# Side-chain substitutions in a minibinder against Aquifex aeolicus IF-3

The binder covered a surface of translation initiation factor IF-3 from Aquifex aeolicus that combined loops with helical segments, and on which charged side chains lay beside aromatic and aliphatic ones. The 63-residue minibinder met this surface with helices 1 and 3.

Target sequence: MSKLKEYRVNRQIRAKECRLIDENGQQIGIVPIEEALKIAEEKGLDLVEIAPQAKPPVCKIMDYGKFKYELKKKEREARKKQREHQIEVKDIRMKVRIDEHDLQVKLKHMREFLEEGDKVKVWLRFRGRENIYPELGKKLAERIINELSDIAEVEVQPKKEGNFMIFVLAPKRKK

Starting binder sequence: ESEMDRVVDELLQLPEDIDKGAISLDEAEREAKRLERRYGKYWQVRVLAELAKELVEEKRAKQ

Folding the sequences together gives this model.
């Protein structure tokens, strides 16, 4: 989790005066900080410096714990909406001669991307005489598709284009 | 160069060796079977060995 923005609260406020907004959003006016602190204390709430760069700074009387909770909730919801609108396509490259260990590493990465909702574009590289045998790439692609079939479907079928066989996997929708 | 890479290169060479007469169809089939038996832990070897055996069968059928 990224750090949330920290606000100066109560005695952390260094300004001598502020534009005070009460807990209901009503602007009280420009008052000394000591008076603002007293008003907040009498209400059992906090004084929060919400606009420190204003002249004078703007402070609001509120429950700071509740404010932080709502801010964290709002940030989480905004990240969720951004993720839903930004479907990424991750490129995964490998040789048709990939060994078992490296293949398992690539499969793990592909699974992680697909589980996060991203598509995976896989590039299987052919070199030299390997190009005579597209079946090498087809068998590798079939293996990858089968191993990921629990969480992914084939959006673009394997096709050899030059020195590569290329296919695209998309996450399956949960019902 | 790895063990798998050397075996794959041998299998990839077989069609050319057959065409230029450097190896007979019987010798090519025997070599493909030997490589598959010894190095079949590599799926690439299994695929290429099968393709080599199919090529031999196709060329025998044309004789």
């Amino acid at each position: 989790m990224s750090k949330l923005k920290e606000y100066r609260v109560n005695r952390q406020i260094r300004a001598k005066e502020c534009r005070l907004i009460d807990e209901n959003g009503q602007q009280i006016g420009i008052v000394p900080i000591e008076e603002a602190l007293k008003i907040a204390e009498e209400k059992g709430l906090d004084l929060v410096e919400i606009a420190p760069q204003a002249k004078p700074p703007v402070c609001k009387i509120m429950d700071y714990g509740k404010f932080k909770y709502e801010l964290k909730k709002k940030e989480r919801e905004a990240r969720k909406k951004q993720r839903e609108h930004q479907i990424e396509v991750k490129d995964i490259r490998m040789k048709v001669r990939i060994d078992e260990h490296d293949l398992q590493v690539k499969l793990k990465h592909m699974r992680e991307f697909l589980e996060e909702g991203d598509k995976v574009k896989v590039w299987l590289r052919f070199r030299g005489r390997e190009n005579i045998y597209p079946e090498l790439g087809k068998k590798l692609a079939e293996r990858i598709i089968n191993e990921l079939s629990d969480i992914a479907e084939v959006e673009v079928q394997p096709k050899k284009e030059g020195n590569f066989m290329i296919f695209v996997l998309a996450p399956k929708r949960k019902k | 160069e790895s063990e798998m890479d050397r075996v794959v290169d041998e299998l990839l060479q077989l069609p050319e060796d057959i065409d230029k007469g450097a190896i007979s169809l019987d010798e090519a089939e025997r070599e493909a079977k030997r490589l598959e038996r010894r190095y079949g832990k590599y799926w690439q070897v299994r695929v290429l060995a099968e393709l080599a055996k199919e090529l031999v069968e196709e060329k025998r059928a044309k004789q």

Binder helix 1 faced target residues R97, R129, E130 and Y133. Helix 3 lay against target Y133, E135, L136, K139 and L140 and reached the backbone of V96 and I98. All structures and binding outcomes reported here came from computation, and none was measured. Each mutant was compared with the baseline, the best design at that point, beginning with the starting sequence.

## 1. D9→F

Binder D9, on helix 1, formed a salt bridge with target R97. With D9→F in place, the binder was predicted to underperform the baseline. The mutant could not be placed on the target with confidence. Phenylalanine can stack against an arginine but cannot balance its charge, which probably made it a poor substitute here.

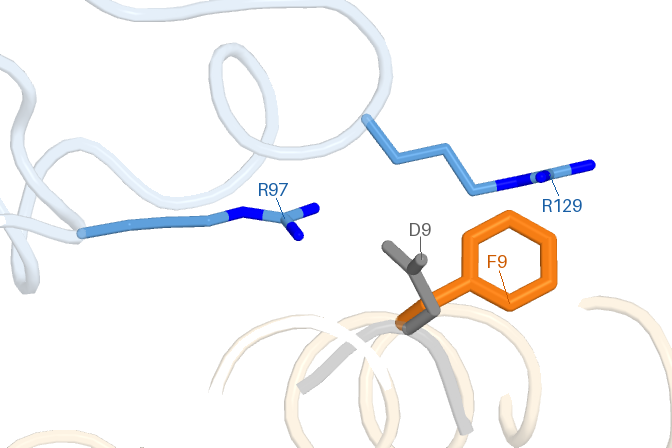
D9→F overlaid on the baseline pose near target R97 and R129, with the old side chain in gray, the new one in orange and target residues in blue. Each close-up shows one of several predicted models, with close polar atoms joined by dashes; the text follows the consensus of the predictions, so the two can differ.

## 2. Q44→E

Binder Q44, on helix 3, hydrogen-bonded to the backbone of target V96 and I98 and rested against L136. For Q44→E, the computed result was a regression from the baseline. No reliable binding geometry emerged. Glutamate has nearly the shape of glutamine, so the likely problem was a negative charge placed between target backbone and a hydrophobic leucine.

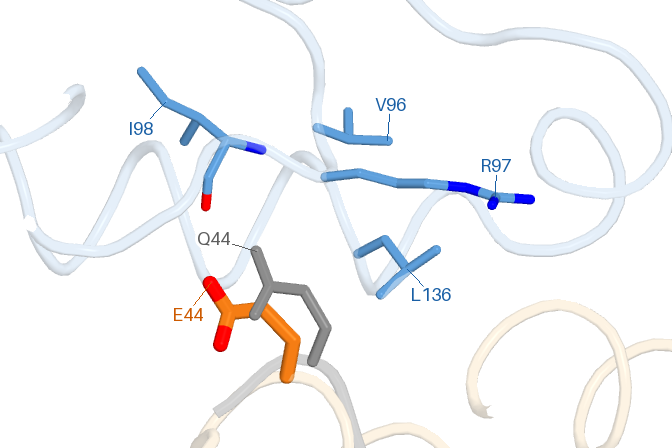
Q44→E superimposed on the baseline pose, with target V96, R97, I98 and L136.

## 3. W43→Y

Binder W43, on helix 3, lay against target L136 and L140. W43→Y was evaluated for its effect on binding, and the prediction was unfavorable. The position of the mutant on the target was uncertain. The smaller, more polar tyrosine ring may have covered the leucines less well than the indole did.

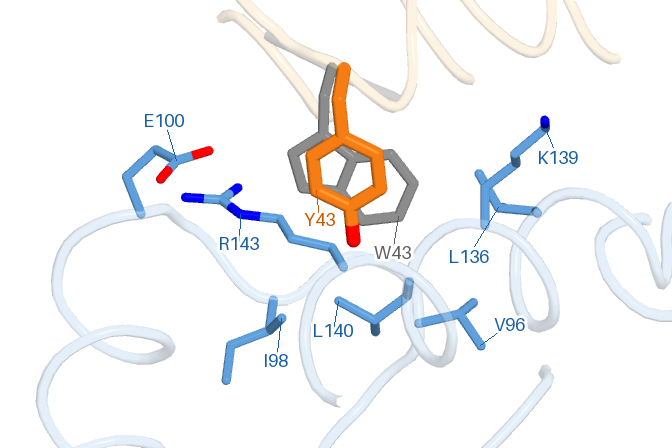
W43→Y shown with target V96, I98, E100, L136, K139, L140 and R143.

## 4. L12→E

Binder L12, on helix 1, was nestled among target R129, E130 and Y133. Carrying L12→E, the design was expected to bind more weakly than the baseline. It yielded no dependable complex. Despite the nearby arginine, this site probably needed a nonpolar side chain to cover the tyrosine ring and the aliphatic parts of its neighbours. Target E130 may also have repelled the added carboxylate.

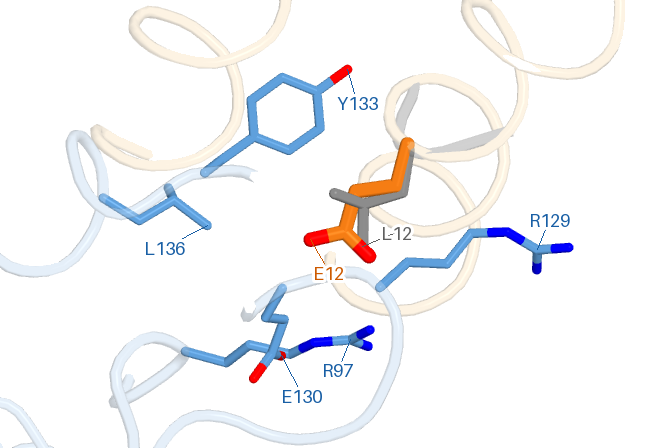
L12→E laid onto the baseline pose among target R97, R129, E130, Y133 and L136.

## 5. E16→D

Binder E16, on helix 1, made a salt bridge with target R129. In the model, E16→D made the design bind about as well as before. D16 kept the salt bridge and also packed against R129, suggesting that the shorter acid could still reach the arginine in this pose. The starting design remained the baseline.

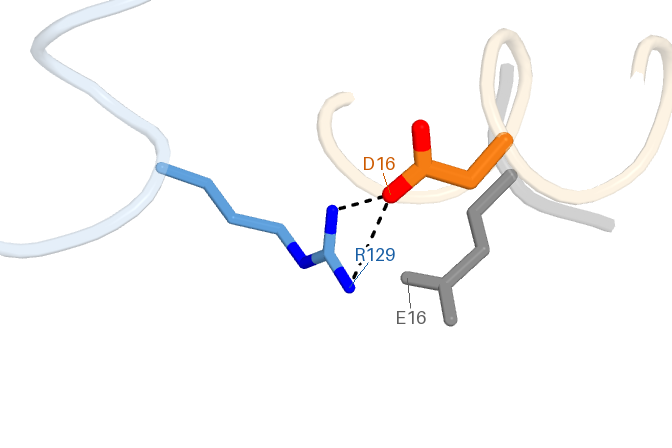
E16→D beside target R129.

## 6. P15→L

Binder P15, within helix 1, only grazed target Y133. With P15→L in place, the binder was predicted to outperform the baseline by a wide margin.

L15 packed against Y133 and hydrogen-bonded to it through the binder backbone. The same tyrosine gained hydrogen bonds with the backbone of binder E16 and with binder D19, while binder L12 lost contact with target E130 and binder L48 with Y133. Proline disrupts the middle of a helix, so leucine probably both regularized helix 1 and gave the tyrosine ring a larger nonpolar partner. P15→L was carried forward.

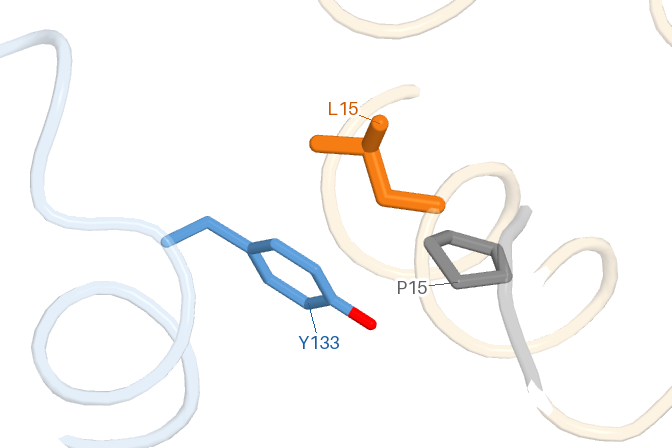
P15→L next to target Y133.

## 7. E16→D

In the new baseline, binder E16 paired with target R129 through its side chain and hydrogen-bonded to Y133 through its backbone. For E16→D in this background, the computed result was a regression. D16 preserved the backbone bond but no longer engaged R129. With helix 1 settled around Y133, aspartate was apparently too short to reach the arginine. A mutation that had been neutral in one background thus carried a cost in another.

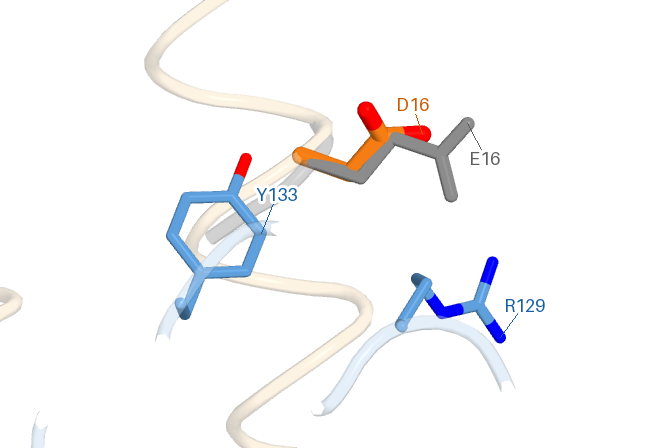
E16→D with target R129 and Y133.

## 8. D19→M

Binder D19, on helix 1, hydrogen-bonded to target Y133 and packed against it. When D19→M was evaluated, the binding prediction was strongly unfavorable. M19 made only marginal contact with the tyrosine, which also lost its packing with binder L12 and its bonds to the backbone of L15 and E16. The aspartate probably held the tyrosine hydroxyl in a position that served all of these contacts, a role for which methionine is poorly equipped.

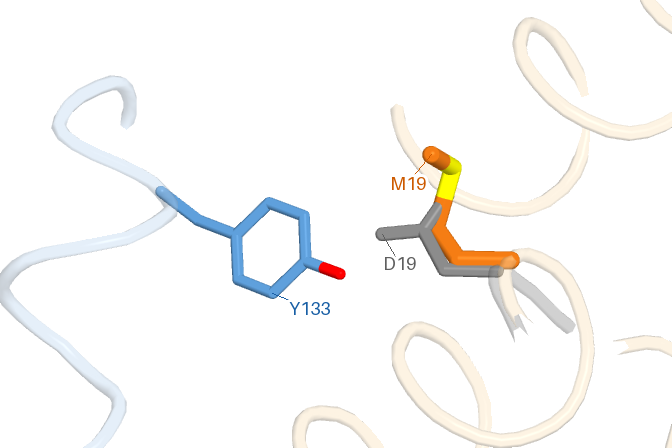
D19→M alongside target Y133.

## 9. Q44→W

Binder Q44 now hydrogen-bonded to the backbone of target I98 and touched L136. Carrying Q44→W, the design was expected to be a much weaker binder than the baseline.

W44 bonded to the backbone of target V96 and I98 and packed on V96, R97, L136 and L140. Binder M4 gained contact with target D99, and binder W43 with K139 and R143. Further along helix 3, however, V47 came away from target E135 and L136, and L51 from Y133. The bulky indole may have levered the helix off the surface, at a cost that the local gains could not cover.

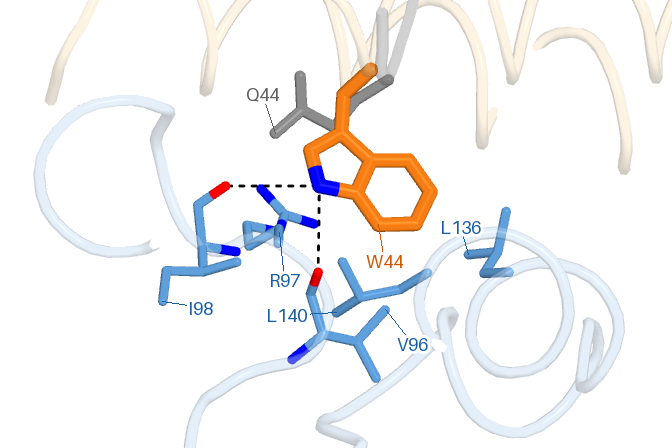
Q44→W amid target V96, R97, I98, L136 and L140.

## 10. M4→Y

Binder M4, near the start of helix 1, rested on target R97. In the model, M4→Y made the design bind worse. Y4 still packed on R97 and added a hydrogen bond to its backbone, so the contacts did not explain the decline.

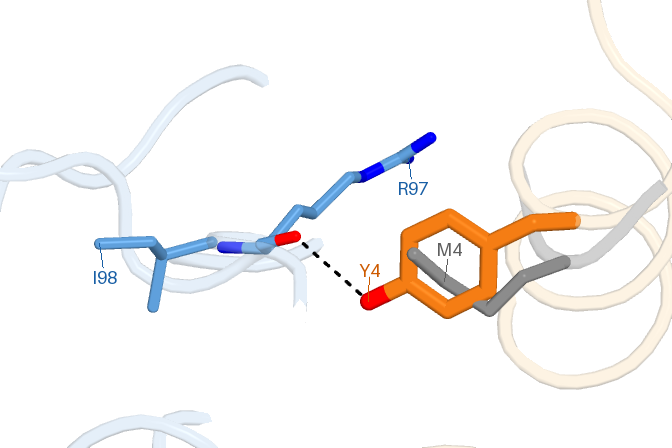
M4→Y near target R97 and I98.

## 11. D9→Q

Binder D9 still formed its salt bridge with target R97. With D9→Q in place, the binder was predicted to fall far short of the baseline. No trustworthy pose was obtained. Glutamine can accept hydrogen bonds from arginine but is neutral and longer than aspartate, which suggested that polarity alone was insufficient.

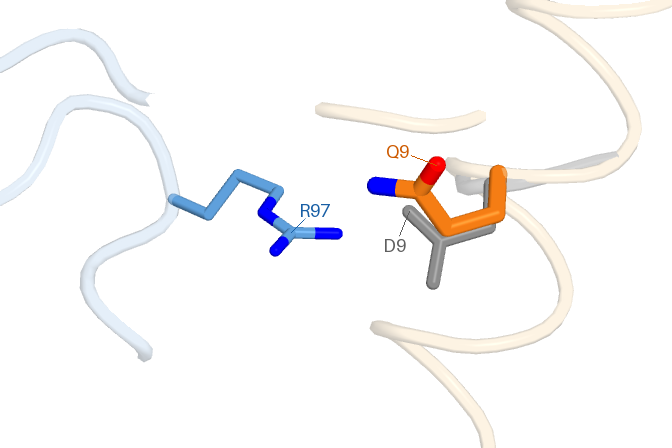
D9→Q shown with target R97.

## 12. D9→T

The same binder aspartate, paired with target R97, was replaced by threonine. For D9→T, the computed result was a large regression from the baseline. The binding mode was again unresolved. Threonine is close to aspartate in size but uncharged, and together with the phenylalanine and glutamine mutants it pointed to a need for negative charge at position 9.

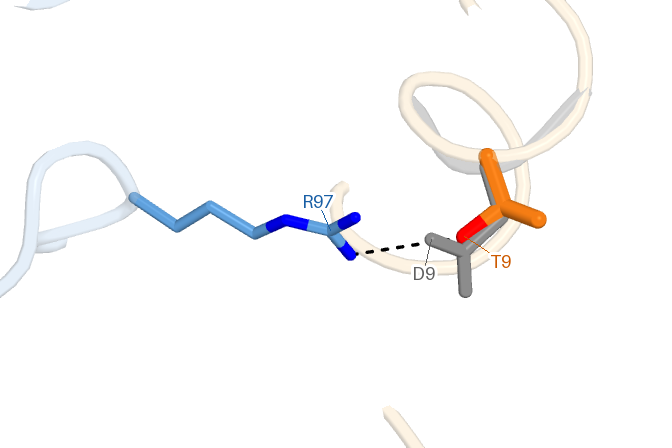
D9→T beside target R97.

## 13. L15→I

Binder L15 packed on target Y133 and bonded to it through the backbone. L15→I was evaluated for binding, and the prediction was markedly unfavorable. I15 still touched the tyrosine, but the backbone hydrogen bonds from binder positions 15 and 16 disappeared, as did packing by binder L51. Isoleucine branches at the β-carbon, and bulk so close to the helix probably kept Y133 from approaching the backbone. Shape appeared to matter here as well as hydrophobicity.

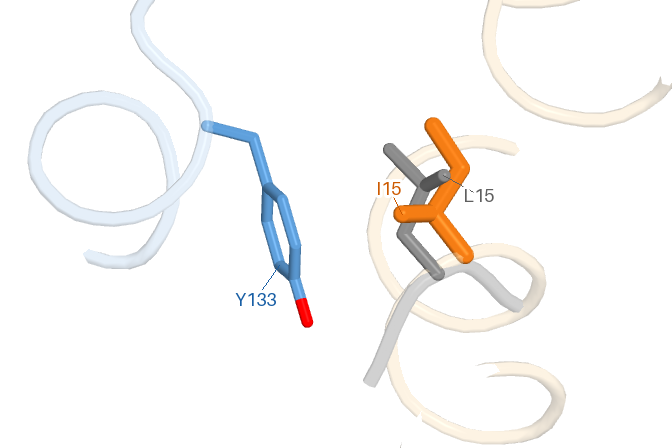
L15→I against target Y133.

## 14. V8→S

Binder V8, on helix 1, lay against target R97. Carrying V8→S, the design was expected to bind less tightly than the baseline. S8 remained in contact with R97. The small, polar serine presumably covered the aliphatic stem of the arginine less effectively than valine had.

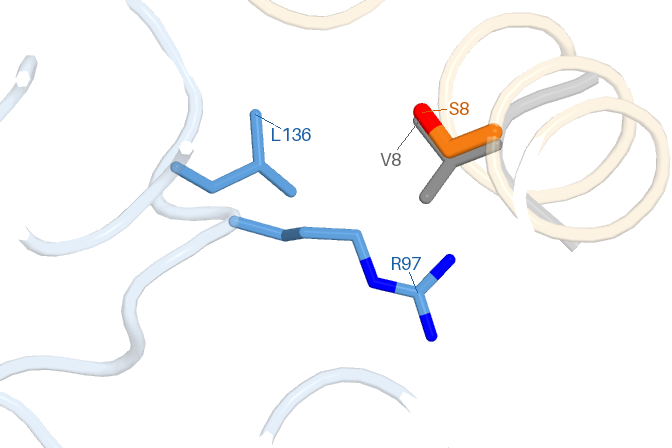
V8→S with target R97 and L136.

## 15. D9→E

Binder D9, the salt-bridge partner of target R97, was lengthened by a methylene group. In the model, D9→E made the design bind worse. E9 packed on R97 and formed salt bridges with both R97 and R129. Of the substitutions at this position, only this one kept the charge and a well-defined pose. The contacts did not account for the deficit, although the longer, more flexible side chain may have fixed R97 less precisely.

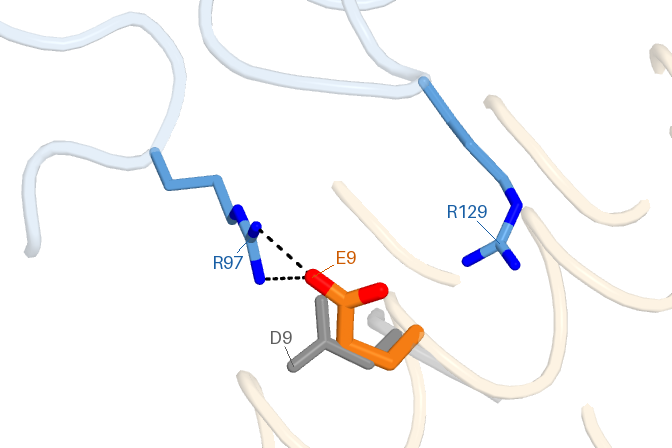
D9→E near target R97 and R129.

## 16. V8→W

Binder V8, whose contact was with target R97, was exchanged for tryptophan. With V8→W in place, the binder was predicted to underperform the baseline.

W8 packed on target V96, R97, E130 and L136 and hydrogen-bonded to E130. Binder W43 gained contact with target R143, and binder L51 with L136. In exchange, binder L12 lost target R129, Q44 lost L136 and V47 lost E135. The indole seemed to displace its neighbours, and taken with the serine result this suggested a site suited to a compact nonpolar residue.

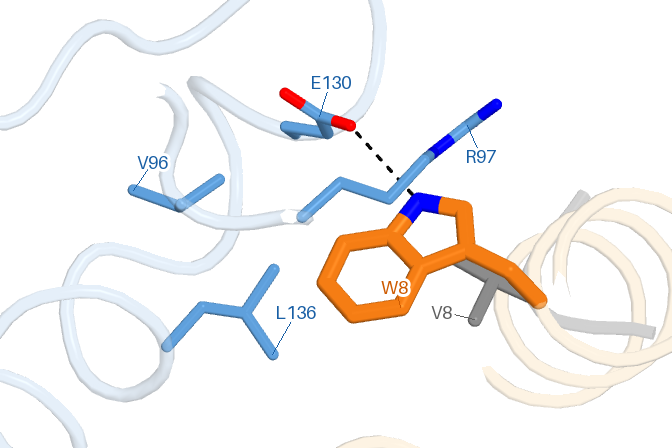
V8→W among target V96, R97, E130 and L136.

## 17. Q44→P

Binder Q44 linked helix 3 to the backbone of target I98 and lay against L136. For Q44→P, the computed result was an improvement on the baseline.

P44 gave up the hydrogen bond and packed on target R97 and L136. Binder M4 gained contact with target D99, L12 with E130 and W43 with K139, while binder V47 lost E135 and L51 lost Y133. Those losses had also occurred with tryptophan, so they could not alone explain that mutant's decline. A small, uncharged ring probably fitted this spot better than a charged or bulky group. Position 44 also appeared to lie near the start of its helix, where proline is well tolerated. Q44→P was carried forward together with P15→L.

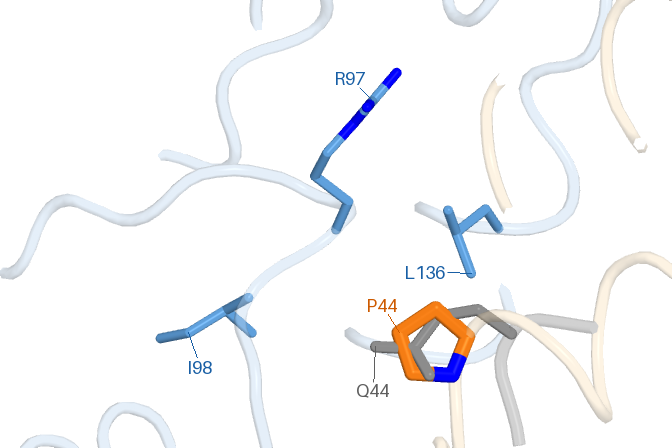
Q44→P with target R97, I98 and L136.

## 18. E16→M

Binder E16 formed a salt bridge with target R129 and a backbone hydrogen bond with Y133. When E16→M was evaluated, the binding prediction was favorable. M16 kept the backbone bond and replaced the salt bridge with packing on both R129 and Y133. In light of the aspartate mutants, reach seemed to matter more than charge, since a long nonpolar side chain could span the arginine stem and the tyrosine ring. E16→M joined the baseline.

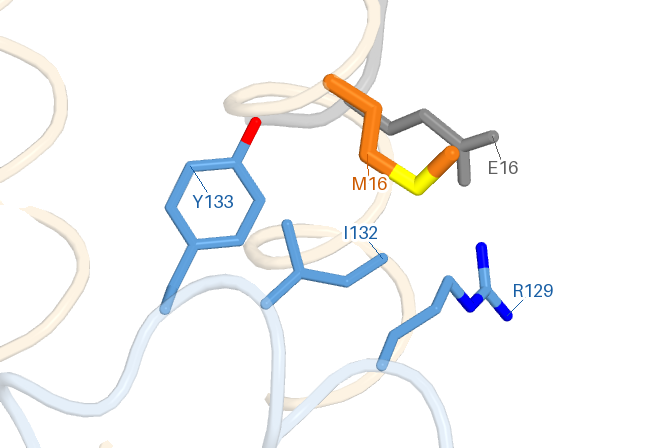
E16→M alongside target R129, I132 and Y133.

## 19. L12→N

Binder L12 was in contact with target R129, E130 and Y133. Carrying L12→N, the design was expected to be a far weaker binder than the baseline. The complex could not be modelled with confidence. Asparagine resembles leucine in outline and carries no charge, so this result and the glutamate mutant together implied that position 12 needed hydrophobic character.

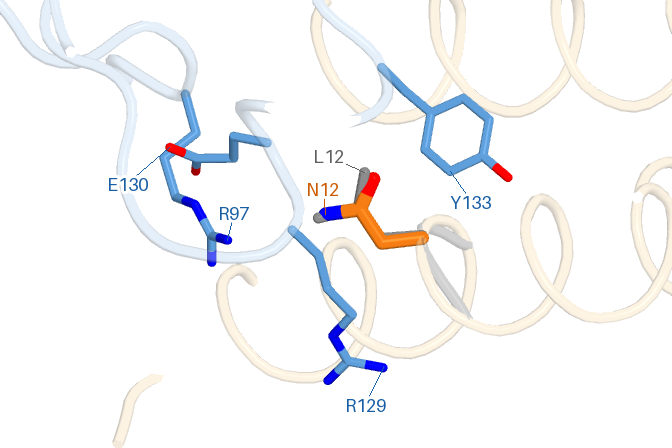
L12→N overlaid on the baseline pose, with target R97, R129, E130 and Y133.

## Final design and the preferences of the target

The best design carried P15→L + E16→M + Q44→P. It was predicted to bind far better than the starting design, and its interface was modelled with confidence.

Final binder sequence: ESEMDRVVDELLQLLMDIDKGAISLDEAEREAKRLERRYGKYWPVRVLAELAKELVEEKRAKQ

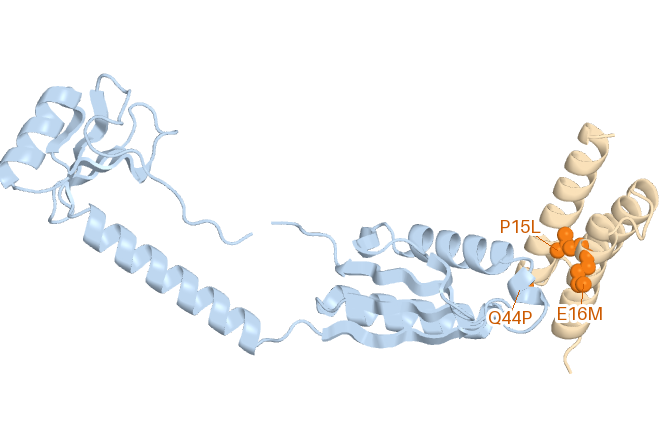
The whole final complex, with the target in pale blue, the binder in pale orange and the side chains that differ from the start as orange spheres.

The predictions favored a binder that enclosed target Y133 with helix 1. This called for leucine at binder positions 12 and 15, a long nonpolar side chain such as methionine at 16, and aspartate at 19 to hydrogen-bond to the tyrosine. At target R97, they favored aspartate at binder position 9, a compact valine at 8 and methionine over tyrosine at 4. Binder D5 and Q13 made polar contacts with target R97 and R129, respectively, but were not varied.

On helix 3, the predictions favored tryptophan at position 43, which finally lay against target K139, L140 and R143, and proline at 44, against R97 and L136. The untested binder residues V47, L48 and L51 completed the nonpolar face over target Y133, E135, L136 and K139.

The predictions argued against polar residues at binder positions 8 and 12, loss of the short acid at 9 or 19, proline or isoleucine at 15, a negative charge at 44, and bulky aromatics at 8 or 44. Extra contacts did not reliably improve predicted binding, and this surface favored side chains that fitted closely while preserving the interactions around R97 and Y133.